Scientist: The surface this nanobody covers is a patch of beta strands and adjoining loops on a domain of fibronectin type-III domain containing protein 3a. Residues are numbered sequentially along each chain, not by an antibody scheme.

Target: GSSGSSGVVEFTTCPDKPGIPVKPSVKGKIHSHSFKITWDPPKDNGGATINKYVVEMAEGSNGNKWEMIYSGATREHLCDRLNPGCFYRLRVYCISDGGQSAVSESLLVQTPAVSGPSSG

Starting nanobody: QVQLVETGGGLVQAGGSLRLSCAASGSTSSDYYMGWFRQAPGKEREFVATISWSGRYTYYADSVKGRFTISRDNGKNMVYLQMHSLKPEDTAIYYCAAKDSYKYGNYDDMNYWGQGTQVTVSS

Colleague: All the structures and binding effects we discuss are computed, and none is measured.

Scientist: What happens with the nanobody's Ser30 to Ala in CDR1, plus Tyr59 to Val in CDR2?

Colleague: Predicted binding is reduced. In the starting design, Ser30 hydrogen-bonds through its backbone to target Lys65, while Tyr59 lies against target Met68, Tyr70 and Ser71 and bonds to that strand's backbone. Valine may be too short to cover this stretch, but the mutant has no reliable pose, and either substitution could be responsible.

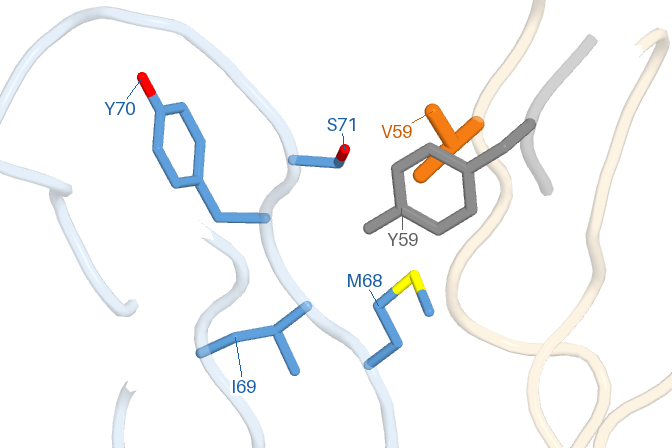
Tyr59 to Val, with the old side chain gray, the new one orange, and target Met68, Ile69, Tyr70 and Ser71 blue. In every panel, a dashed line is a polar contact in that particular model; the text follows the consensus of the predictions, so the two can differ.

Scientist: And Tyr57 to His in CDR2, with Tyr102 to Glu in CDR3?

Colleague: That mutant comes out far behind in the prediction. Tyr57 rests on target Glu67, Met68 and Ile69, and Tyr102 on target Asn64 and Lys65. Both replacements offer less packing surface, a plausible cost, though their positions are uncertain.

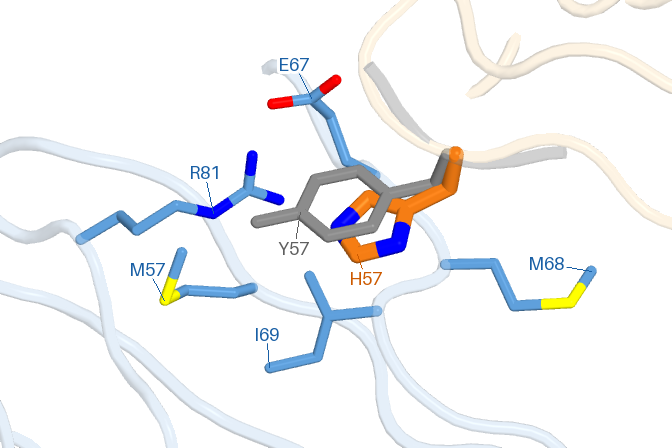
Tyr57 to His, overlaid on the earlier pose, near target Glu67, Met68 and Ile69.

Scientist: What about Ser52 to Pro with Tyr57 to Phe, both in CDR2?

Colleague: A large predicted loss. Ser52 hydrogen-bonds to target Glu67, and proline would remove that hydroxyl and constrain the loop. Without a dependable pose, that explanation is only an inference.

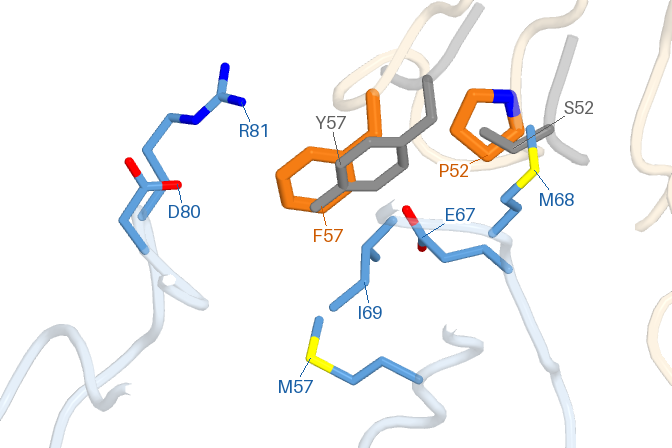
Ser52 to Pro and Tyr57 to Phe, near target Glu67, Met68 and Ile69.

Scientist: How does Tyr59 to Arg fare alongside Gly105 to Phe in CDR3?

Colleague: The pair is predicted to be very damaging, and no clear binding mode emerges. Arginine replaces the ring lying along the target strand. Gly105 only grazes target Arg91, Tyr93, Gln100 and Val103, where a bulky side chain may not fit.

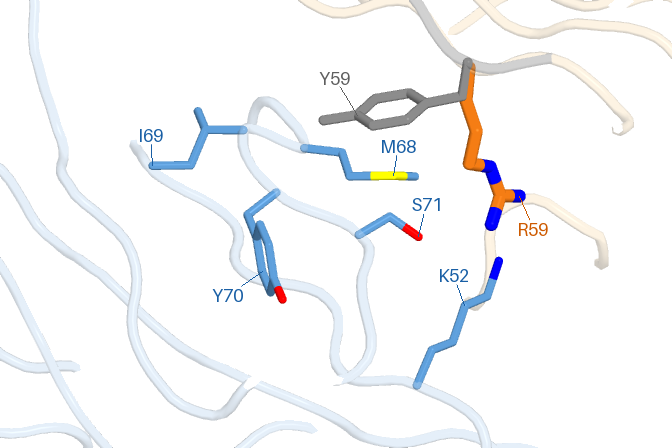
Tyr59 to Arg, overlaid on the earlier pose, beside target Met68 through Ser71.

Scientist: And Tyr59 to Phe with Tyr102 to Phe?

Colleague: Predicted binding is improved, making this the best design so far. Phe59 gives up the hydroxyl's hydrogen bonds but packs along target Met68 through Ser71, now including Ile69. Phe102 stays against target Asn64 and Lys65. Elsewhere, binder Tyr104 trades target Arg91 for Ala102, and target Met68 gains contact with binder Tyr107 while losing Tyr57. The rings seem to suffice without their hydroxyls, though neither substitution can be credited alone. Both carry forward.

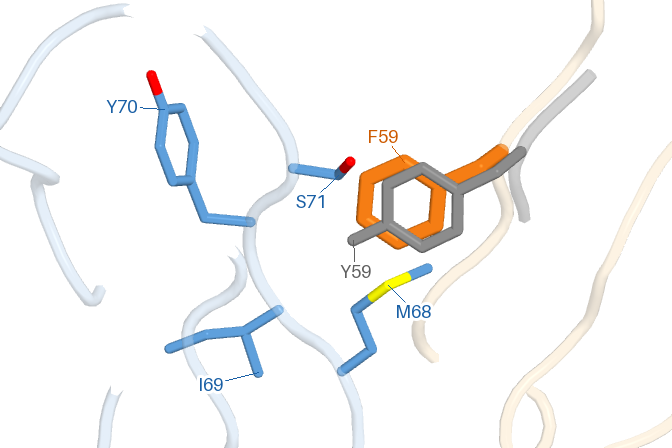
Tyr59 to Phe beside target Met68 through Ser71.

Scientist: On that background, what does Ser54 to Met in CDR2 do?

Colleague: It sharply reduces predicted binding and leaves the pose unresolved. Like Ser52, Ser54 hydrogen-bonds to target Glu67. Methionine's side chain cannot donate that bond, and probably puts hydrophobic bulk beside the charge.

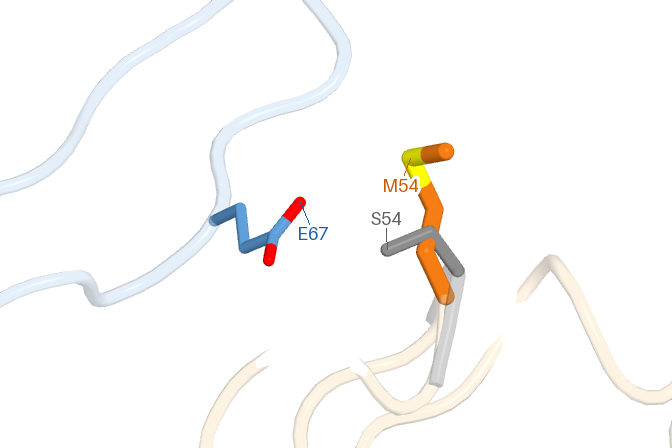
Ser54 to Met near target Glu67.

Scientist: What about Ser52 to Thr?

Colleague: It comes out behind in the prediction, although threonine keeps the bond to target Glu67. Binder Ser101 loses its backbone bond to target Trp66, binder Trp53 switches its bond from target Lys65 to Trp66, and binder Tyr33 gains bonds to the target backbone. The extra methyl group may nudge the loops into a poorer arrangement.

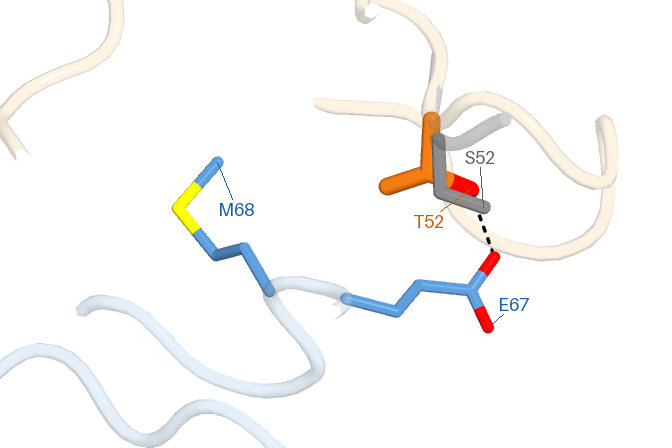
Ser52 to Thr near target Glu67 and Met68.

Scientist: And Gly105 to Thr?

Colleague: A predicted loss. In the best design so far, glycine's backbone bonds to target Tyr93. Threonine instead touches and bonds to target Glu56, while binder Tyr104 loses contact with target Ala102. The new bond apparently does not repay the rearrangement.

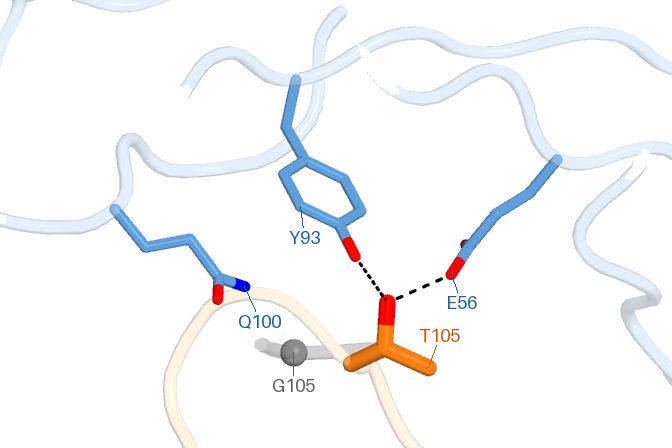
Gly105 to Thr among target Glu56, Tyr93 and Gln100.

Scientist: How about Phe59 to Tyr, with Ser101 to Pro in CDR3?

Colleague: Predicted binding is greatly reduced, with no trustworthy pose. Tyrosine fits at position 59 in the starting design, so suspicion falls on proline. Lacking an amide hydrogen, it could disrupt the backbone pairing between binder Ser101 and target Trp66.

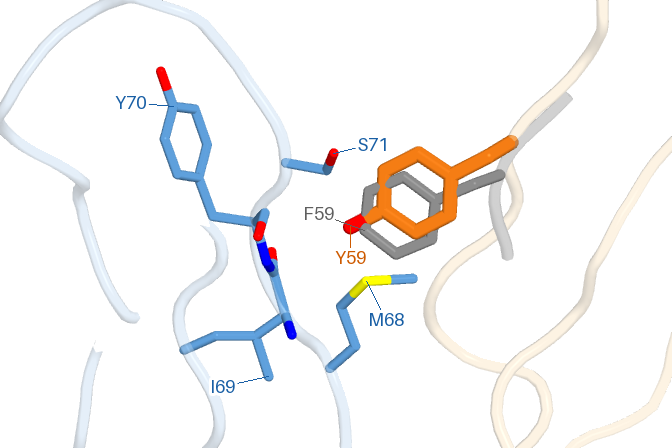
Phe59 to Tyr beside target Met68 through Ser71.

Scientist: What of Ser52 to Leu with Ser54 to Pro?

Colleague: That mutant falls far behind in the prediction and cannot be placed reliably. Both hydroxyls that bond to target Glu67 are gone, presumably leaving its carboxylate short of partners.

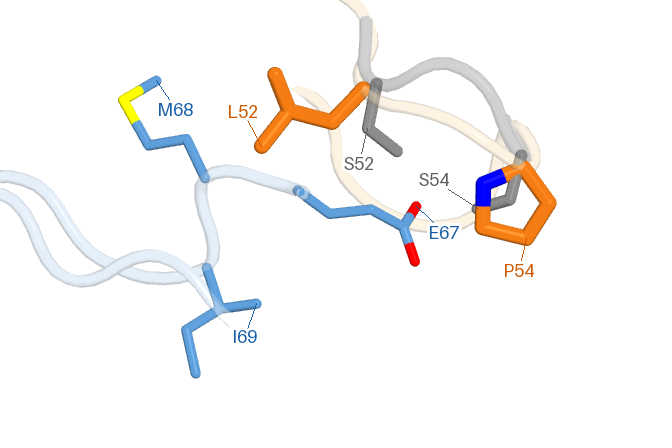
Ser52 to Leu and Ser54 to Pro, overlaid on the earlier pose, near target Glu67, Met68 and Ile69.

Scientist: And Phe59 to Met?

Colleague: It is predicted to be very damaging. Methionine still reaches target Met68, Tyr70 and Ser71, but loses Ile69. That alone hardly explains so large an effect; perhaps a flat, rigid ring suits this strand better than a flexible chain.

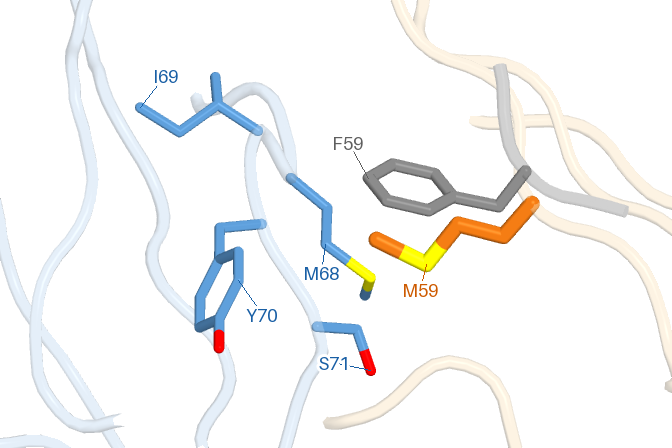
Phe59 to Met beside target Met68 through Ser71.

Scientist: What happens with Tyr57 to Met, plus Tyr104 to His in CDR3?

Colleague: The predicted loss is large. In the best design so far, Tyr57 leans on target Glu67 and Ile69, and Tyr104 on target Tyr93, Ala102 and Val103. Either patch could suffer, and the mutant's pose is too uncertain to say which.

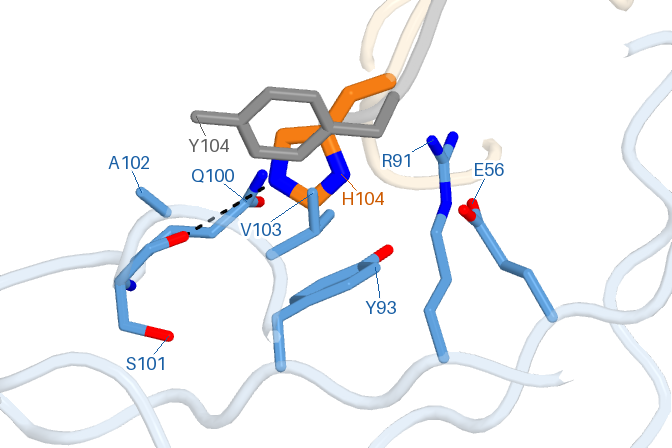
Tyr104 to His near target Tyr93, Ala102 and Val103.

Scientist: And Ser52 to Ala?

Colleague: Predicted binding drops steeply, and no convincing pose remains. Alanine removes only the hydroxyl, which points to the bond with target Glu67 as important. Threonine, which keeps that bond, costs less.

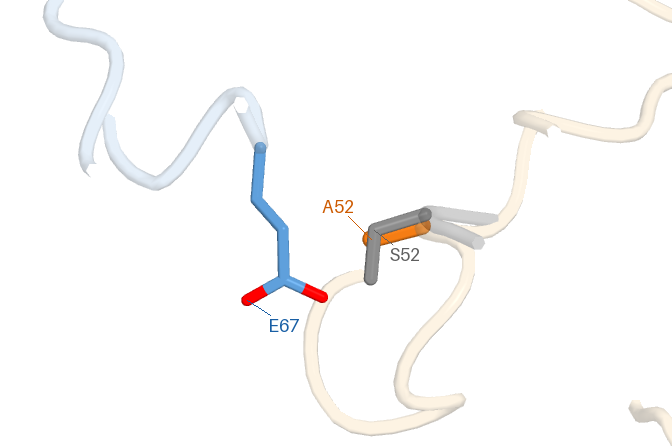
Ser52 to Ala near target Glu67.

Scientist: How does Phe59 to Ile fare with Ser101 to Trp?

Colleague: Far behind in the prediction, with no settled placement. Branched isoleucine may fit the target strand poorly, or tryptophan may crowd the backbone pairing with target Trp66.

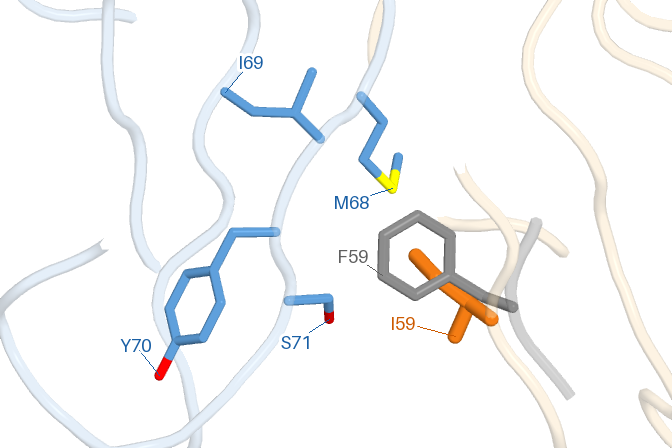
Phe59 to Ile beside target Met68 through Ser71.

Scientist: What about Tyr33 to Ser in CDR1, with Tyr57 to Gln?

Colleague: Together they greatly reduce predicted binding. Tyr33 sits against target Met68, and Tyr57 against the flanking Glu67 and Ile69. Exchanging both rings for smaller polar groups likely strips packing from that strand, though the new contacts cannot be read reliably.

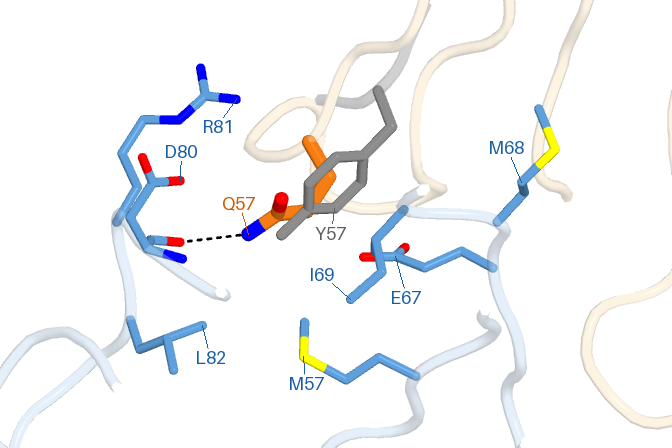
Tyr57 to Gln near target Glu67, Met68 and Ile69.

Scientist: And Tyr57 to Phe with Phe59 to Tyr?

Colleague: This pair is predicted to be damaging. Phe57 keeps its contacts with target Glu67 and Ile69. Tyr59 touches target Met68 and bonds to its backbone, but no longer packs along Ile69 through Ser71, which may explain the loss. Each substitution fares much worse in the earlier mutant pairing it with a proline, which adds to the suspicion on those prolines.

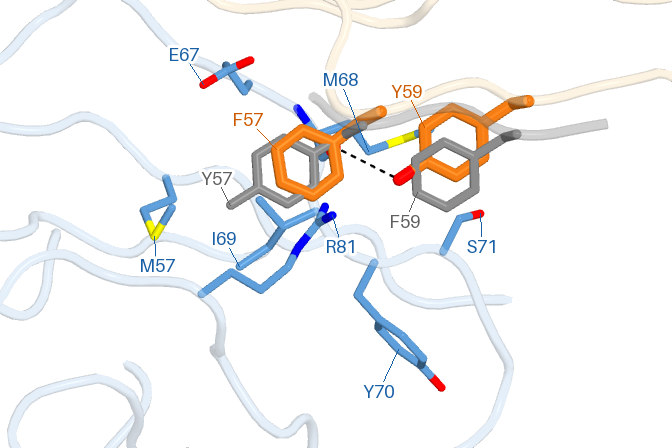
Tyr57 to Phe and Phe59 to Tyr along target Glu67 through Ser71.

Scientist: What does Tyr104 to Val do?

Colleague: It brings a predicted gain and is kept. Where tyrosine presses against target Tyr93, Ala102 and Val103, valine only brushes Glu56, Arg91 and Val103. These contacts do not explain the gain; a smaller side chain may let CDR3 settle more comfortably.

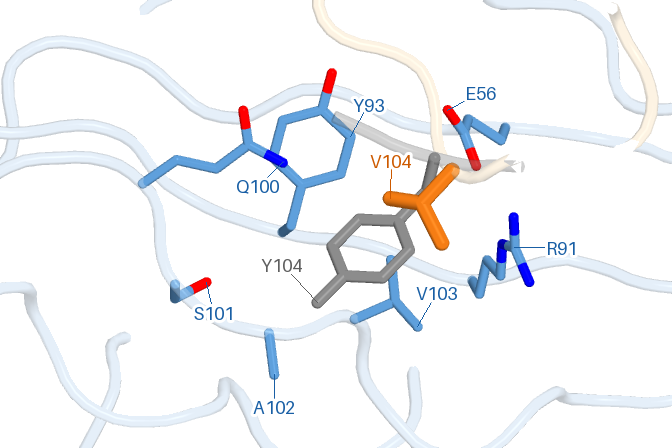
Tyr104 to Val near target Glu56, Arg91, Tyr93 and Val103.

Scientist: Which design is best overall?

Colleague: The one combining Tyr59 to Phe, Tyr102 to Phe and Tyr104 to Val. It comes out far ahead of the start in the prediction, with moderate confidence in its modelled interface.

Final nanobody: QVQLVETGGGLVQAGGSLRLSCAASGSTSSDYYMGWFRQAPGKEREFVATISWSGRYTFYADSVKGRFTISRDNGKNMVYLQMHSLKPEDTAIYYCAAKDSFKVGNYDDMNYWGQGTQVTVSS

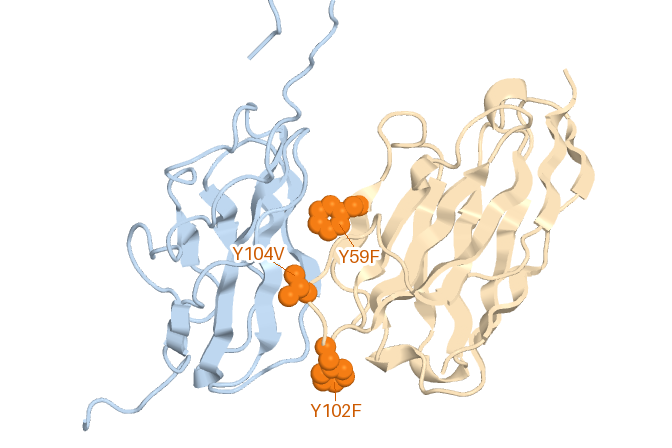
The final complex, with the target pale blue, the binder pale orange and the substituted side chains as orange spheres.

Scientist: So what does this target want from a binder?

Colleague: The predictions favor a close fit along target Asn64 through Ser71. Target Glu67 is best served by small hydrogen-bond donors, binder Ser52 and Ser54. Around them, the binder's aromatic Tyr33, Trp53, Tyr57, Phe59 and Phe102 supply packing, with the most direct evidence for a ring at position 59. Binder Asp31 forms a salt bridge with target Lys65, though no mutant tests it, and binder Ser101 pairs with the backbone of target Trp66. In CDR3, valine is favored over tyrosine at 104, and glycine over threonine at 105.

The predictions argue against removing or enlarging the serines at 52 and 54, or replacing the ring at 59 with an aliphatic chain. More tentatively, because the evidence comes from paired substitutions, they disfavor prolines in the contact loops and smaller or nonaromatic side chains at 57.